A proline flanked by arginines and aliphatic side chains lay at the centre of a binding site, made mostly of loops, on an acyl-CoA thioester hydrolase from Lachnospiraceae. An 83-residue minibinder against this site was varied one swap at a time, with each candidate compared against the running best. However plausible, the structures and binding effects described here were computed, not measured.

Target sequence: MEIESYSWTHRAQYYETDQMGIVHHSNYIRWFEESRVEFLDKIGYSYKKLEDNGIISPVIEISCKYKSMVHFGDDVIITPTIKEFNGVRLTIYYEITDACTKELRSFGTSSHCFLGIDGRPLRLKKDHFDFYERLLNLVV

Starting binder: GKAARIKATKDLANSTVEFLQDQEEEEGDEEILRDEFLSMMAAMKQVIAGYSEEDKQLFYDVVEEGVKDSPILDSFFKEFMAQ

Backbone model:
């Protein structure tokens, strides 16, 4: 299965940079999110599919550490992996690397819970077992 | 109004208690149960982050009352609140 090697490639855009051509650090969190969206889609559980099945997954926490700068026009690779999953909380780890040099630009985590559309806690293991099992089998 | 807000807060807290009680009934491993408990309480803390301090207190009061008769869940609740 390809999913263990999934990554998302992005070219830093002019609107993401300051007057010196340096990507503003807030964009790294947006890139984390884009990679997560694609990851979930690739494993068969897009955000749209989750919402259509009564699942919402708010973000509880995000962390981001900045190691080196990204400049306008650079290609970067964002690689999400599932670090932890206990059926209630999902933790995803991200690395952002330069596509050419492989230099680490940033890394971080996000954590997520799962609620019903009414905001009520969901029992993924009981009520959405296929999704629960899919995530559990992908923990690195 | 105030009455509708109090009801909504209590409803969310009671749904949380129901979740925690169901997990205790279904999960025999105390370490796994603890992890699930603390994870759900962290999620609910974020869900209610925009509530008034009065409504946050009401939420936690209802959860506390709902788990106090289970020694295991009560201990996890006290652990969470001490953080």
């Amino acid at each position: 299965m390809e999913i263990e090697s999934y990554s998302w490639t992005h070219r830093a855009q002019y609107y993401e940079t300051d007057q010196m051509g340096i990507v503003h650090h807030s964009n790294y969190i947006r890139w984390f999110e884009e990679s997560r969206v694609e990851f979930l889609d690739k494993i068969g559980y897009s955000y749209k599919k989750l919402e259509d099945n009564g699942i919402i997954s708010p973000v509880i926490e995000i962390s981001c550490k900045y190691k080196s700068m990204v400049h306008f026009g650079d290609d970067v690779i964002i690689t999400p992996t599932i670090k932890e999953f206990n059926g209630v909380r999902l933790t995803i780890y991200y690395e952002i690397t330069d596509a050419c040099t492989k230099e680490l630009r940033s890394f971080g985590t996000s954590s997520h819970c799962f609620l019903g559309i009414d905001g009520r806690p969901l029992r993924l293991k009981k009520d959405h077992f296929d999704f629960y099992e899919r995530l559990l089998n992908l923990v690195v | 109004g105030k009455a509708a807000r109090i009801k909504a807060t209590k409803d969310l807290a009671n749904s949380t208690v129901e979740f925690l009680q169901d997990q205790e009934e279904e999960e025999g491993d105390e370490e796994i149960l603890r992890d699930e408990f603390l994870s759900m309480m962290a999620a609910m803390k974020q869900v209610i982050a925009g509530y008034s301090e009065e409504d946050k207190q009401l939420f936690y009061d209802v959860v506390e009352e709902g788990v106090k008769d289970s020694p295991i869940l009560d201990s996890f609740f006290k652990e969470f609140m001490a953080q």

In the starting model, binder helix 1 lay along the target's Arg120 to Lys126, while helix 2 covered Asn86, Val88, Arg89 and Cys113. Both helices touched the central proline, Pro121.

The first candidate, F19M, replaced a helix 1 phenylalanine that rested on the target's Val88, Pro121, Leu122 and Arg123. In this binder, the swap was a predicted setback for binding. Methionine kept the other partners but lost Val88, as did the binder's Glu36. A flexible chain apparently bridged the target's loops less well than a broad ring.

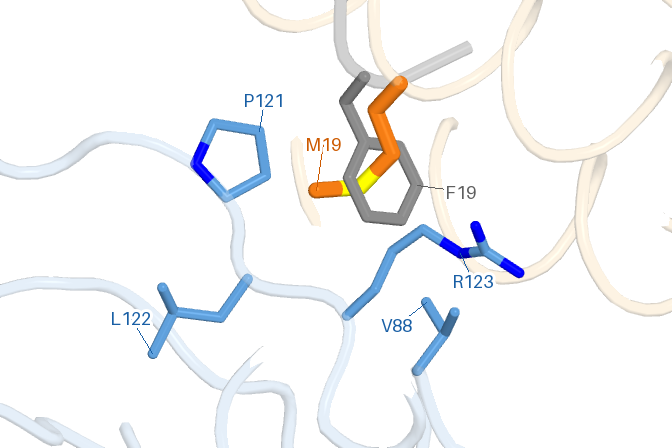
F19M is shown with the old side chain in gray, the new one in orange, and target residues Val88, Pro121, Leu122 and Arg123 in blue. Throughout, dashed lines are the polar contacts of just the one model drawn; only those that persist from model to model count as bonds in the text.

F19S exchanged the same ring, seated between the target's Val88 and Pro121 loops, for a small polar group. It likely made a looser binder than the running best. Serine only grazed Arg123, presumably leaving the nonpolar patch uncovered.

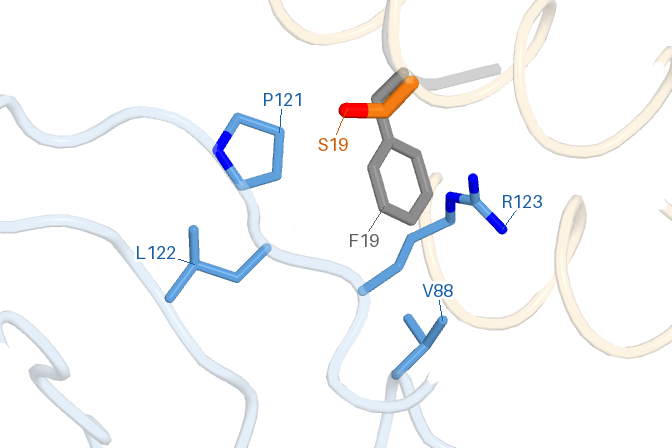
F19S is shown beside target residues Val88, Pro121, Leu122 and Arg123.

F19L offered that patch a branched aliphatic side chain in place of the ring. The predicted affinity was compromised. Leucine reached the target's Pro121 and Arg123 but missed Val88 and Leu122, suggesting that hydrophobicity was insufficient without phenylalanine's size and shape.

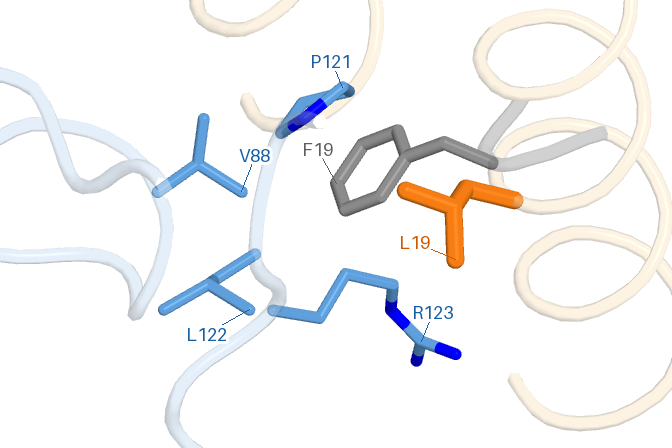
F19L is shown with target residues Val88, Pro121, Leu122 and Arg123.

D29N removed the charge from a binder loop aspartate that had no lasting contact with the target. The change was computed to be neutral for binding. Asparagine found no partner either, as suited a position away from the interface.

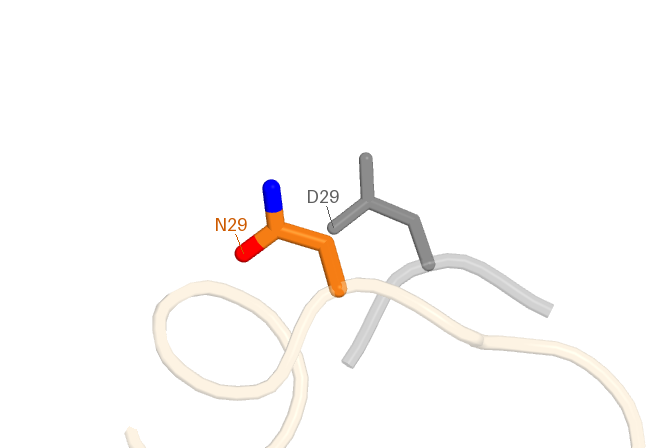
D29N is shown with no target residue near enough to draw.

E18Q turned an acid into an amide on helix 1, where Glu18 also lacked a steady target partner. The candidate was likely neither tighter nor looser than the running best. Gln18 remained free, and a new hydrogen bond from the binder's Ser39 to the target's Arg89 brought no evident benefit.

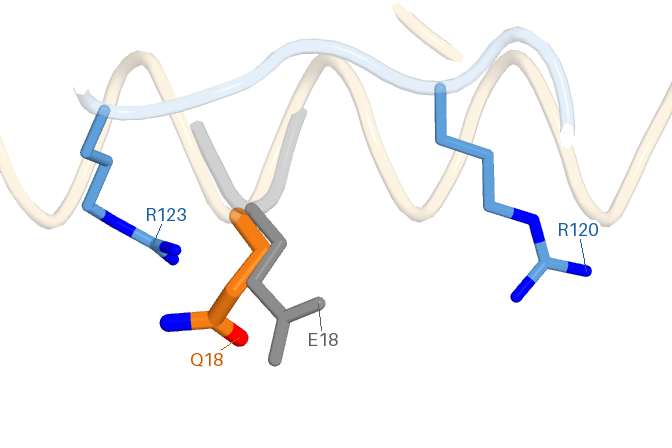
E18Q is shown near target residues Arg120 and Arg123.

M44Y enlarged a helix 2 methionine that leaned on the target's Pro121. Modelled affinity fell. Yet tyrosine retained Pro121, reached Leu115 and hydrogen-bonded to the backbone of Gly119. These contacts did not explain the loss, although the ring may have been awkward to accommodate.

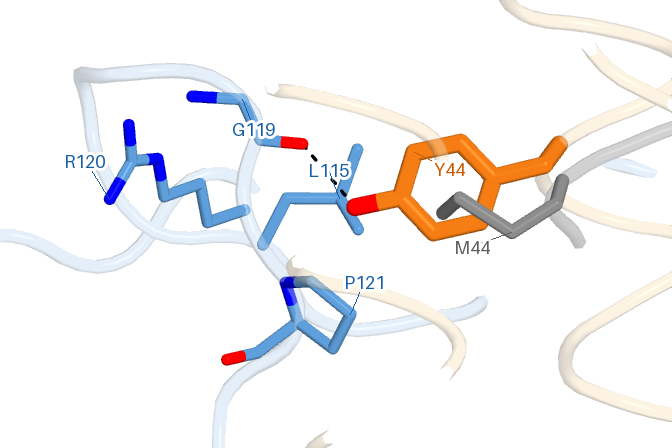
M44Y is shown with target residues Leu115, Gly119, Arg120 and Pro121.

M44Q replaced that methionine, still against the target's Pro121, with an amide of similar length. It was a large predicted improvement for binding, and the candidate became the running best. Glutamine kept Pro121 and hydrogen-bonded to the Gly119 backbone. Elsewhere, binder Asp35 formed a salt bridge with target Arg89, binder Met40 reached Leu115, and binder Gln46 bonded to the Val59 backbone, while binder Ser39 released Asn86 and Val88. Since tyrosine had also bonded to Gly119, the gain probably reflected making that bond with a slender side chain that let the helix settle.

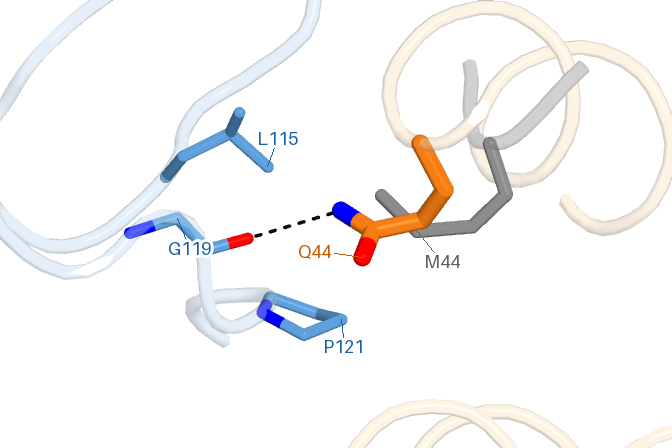
M44Q is shown with target residues Leu115, Gly119 and Pro121.

With Gln44 carried forward, E26F replaced a helix 1 glutamate that formed a salt bridge with the target's Lys126. It likely left binding about as tight as before. Phenylalanine merely brushed the target's Lys125, so the lost ion pair seemed to have contributed little, as is common when water competes for the charges.

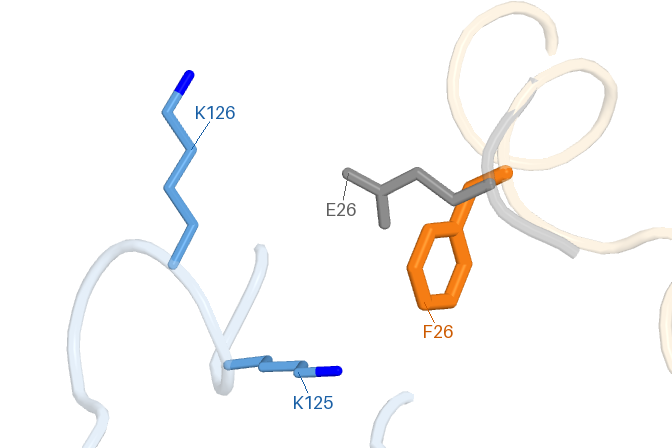
E26F is shown beside target residues Lys125 and Lys126.

D11Y altered a helix 1 aspartate in glancing contact with the target's Arg120. Predicted affinity was conserved. Tyrosine only skimmed Asp118 and Arg120 of the target, and although some contacts shifted elsewhere, the position appeared too peripheral to bury a ring usefully.

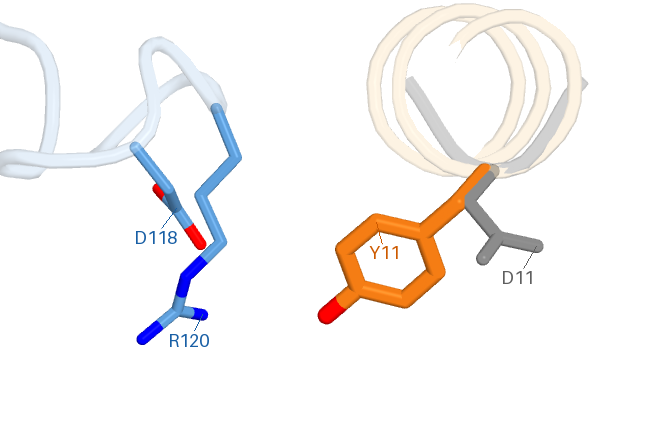
D11Y is shown near target residues Asp118 and Arg120.

Q46L removed the helix 2 amide that hydrogen-bonded to the backbone of the target's Val59. The swap was neutral for modelled binding. Leucine lightly touched the target's Pro58 and Val59. Either the bond was worth little or the slight nonpolar contact made up for it.

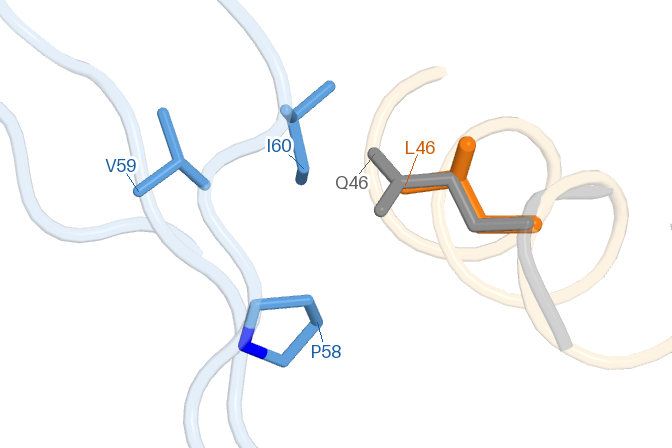
Q46L is shown with target residues Pro58, Val59 and Ile60.

M40F put a ring in place of the helix 2 methionine lying against the target's Leu115 and Pro121. It likely made a far looser binder than the running best. Phenylalanine held Pro121 but traded Leu115 for Cys113, and the binder's Ser39 lost its packing against Arg89. The rigid bulk may have kept the helix from seating closely.

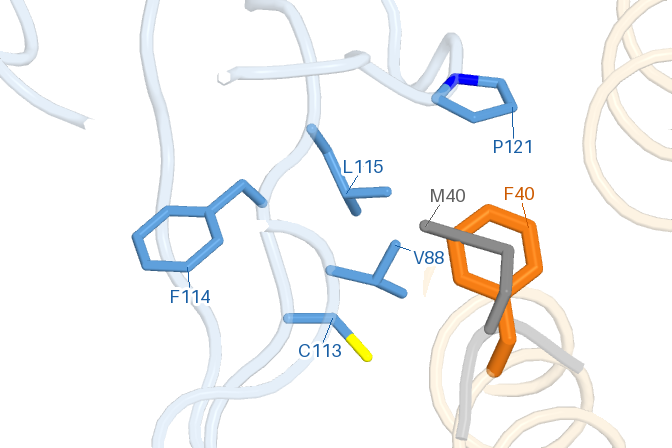
M40F is shown among target residues Val88, Cys113, Phe114, Leu115 and Pro121.

Q44W replaced the glutamine that touched the target's Pro121 and bonded to its Gly119 backbone. Computed affinity was severely compromised. Tryptophan lay against Arg120 and Pro121 without that bond, and the binder's Asp35 lost its salt bridge to Arg89 while Met40 left Leu115. Together with tyrosine, this suggested that position 44 accommodated large rings poorly.

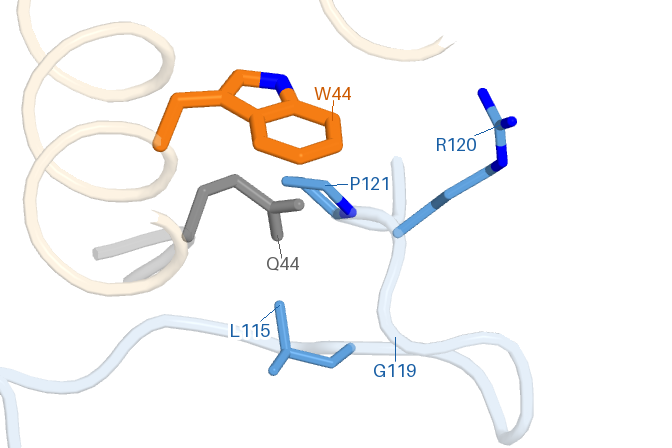
Q44W is shown with target residues Leu115, Gly119, Arg120 and Pro121.

M40V shortened the methionine resting on the target's Leu115 and Pro121. In this binder, it was predicted to be a neutral change. Valine retained only Pro121. Neighbouring contacts were redistributed, with binder Ala42 reaching target Ile60 and binder Asp35 losing its polar links to Asn86 and Arg89. Position 40 seemed to tolerate lost volume much better than added bulk.

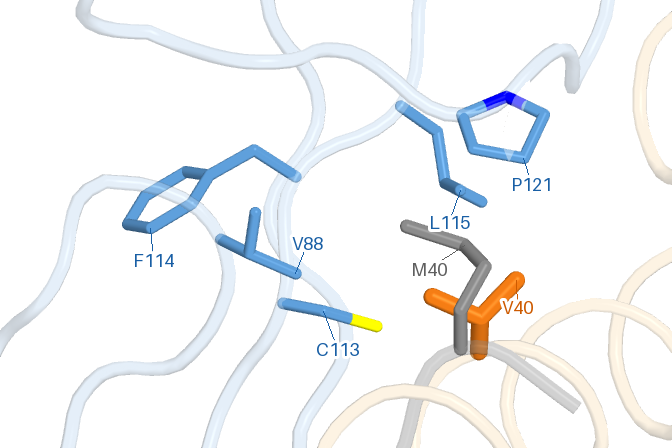
M40V is shown among target residues Val88, Cys113, Phe114, Leu115 and Pro121.

S15A took the hydroxyl from a helix 1 serine that sat against the target's Arg120. The binder was likely no tighter and no looser for it. Alanine made the same contact, implying that the hydroxyl was dispensable.

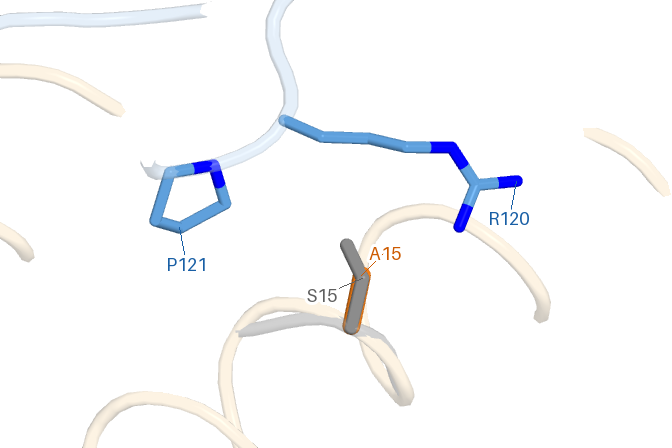
S15A is shown beside target residues Arg120 and Pro121.

A43P changed the helix 2 alanine that touched the target's Cys113. Expected affinity dropped sharply. Proline still met Cys113, but hydrogen bonds from the binder's Asp35 and Gln46 to the target's Asn86 and Val59 disappeared. Proline lacks the backbone NH that a regular helix needs, so a distortion probably displaced residues on either side.

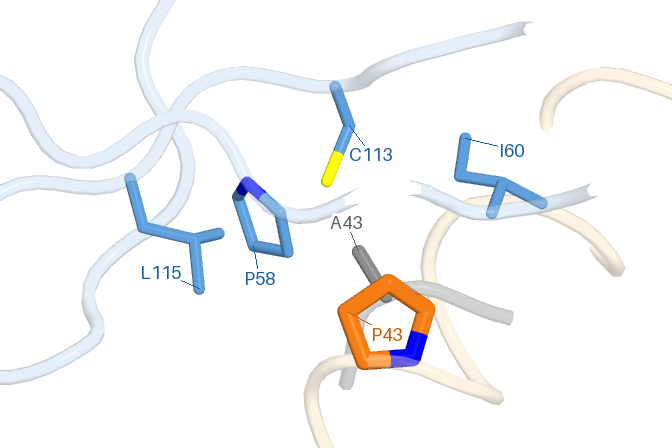
A43P is shown with target residues Pro58, Ile60, Cys113 and Leu115.

F19E placed an acid where the binder's phenylalanine covered the target's Val88, Pro121, Leu122 and Arg123. It was a major setback for predicted binding. Glutamate formed salt bridges with the target's Arg120 and Lys126, but lost Val88 and Leu122 and approached the like-charged Asp127. The new ion pairs apparently could not repay that repulsion and the loss of nonpolar packing.

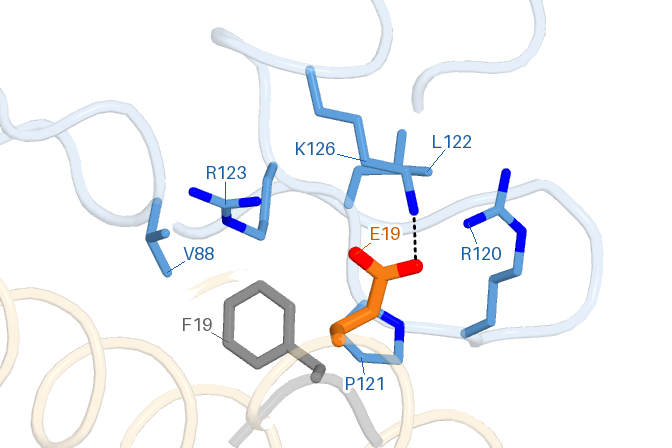
F19E is shown with target residues Val88, Arg120, Pro121, Leu122, Arg123 and Lys126.

E36Q neutralized a helix 2 glutamate lying against the target's Val88. It likely made a tighter binder, and this candidate became the running best. Glutamine kept Val88 and hydrogen-bonded to the backbone of the target's Asn86, while the binder's Gln23 and Ile32 gained contact with Val88 and Asn86, respectively. An amide can donate a hydrogen bond and costs less to bury than a carboxylate, either of which could explain the gain.

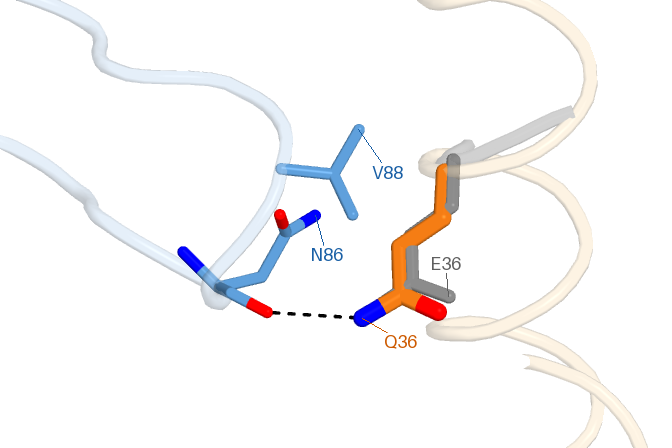
E36Q is shown beside target residues Asn86 and Val88.

With Gln36 and Gln44 both in place, Q46L again removed the hydrogen bond to the target's Val59 backbone. The modelled affinity was conserved. Leucine only grazed the target's Pro58, Val59 and Ile60, probably too lightly to offer an advantage, and Gln46 stayed.

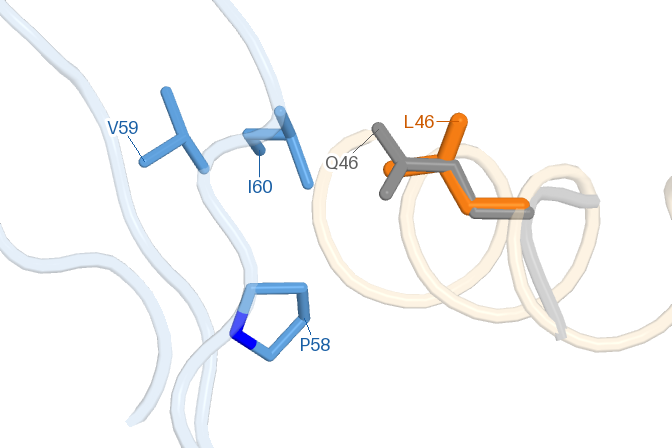
Q46L is shown near target residues Pro58, Val59 and Ile60.

The best design overall carried E36Q/M44Q. Its interface was modelled with confidence, and its predicted binding was far better than that of the start.

Final binder: GKAARIKATKDLANSTVEFLQDQEEEEGDEEILRDQFLSMMAAQKQVIAGYSEEDKQLFYDVVEEGVKDSPILDSFFKEFMAQ

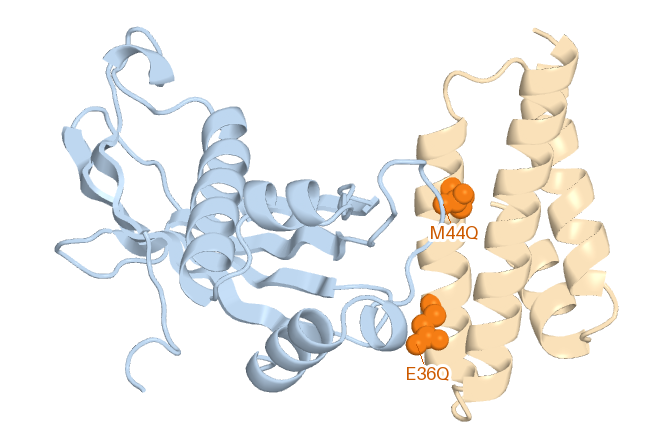
The final complex is shown with the target in pale blue, the binder in pale orange, and the side chains changed by E36Q/M44Q as orange spheres.

Against this target, the predictions favored a binder that covered the nonpolar patch around Val88 and Pro121 and offered amides to the adjacent loop backbones. On the binder, that meant phenylalanine at position 19 to span the patch, glutamine at 44 to reach the target's Gly119, and glutamine at 36 to reach its Asn86. Methionine or valine suited position 40, and alanine suited 43, while positions 11, 15, 18, 26, 29 and 46 were indifferent to the swaps tried. The predictions argued against smaller or charged replacements at 19, aromatic bulk at 40 or 44, and proline at 43 within the contacting helix.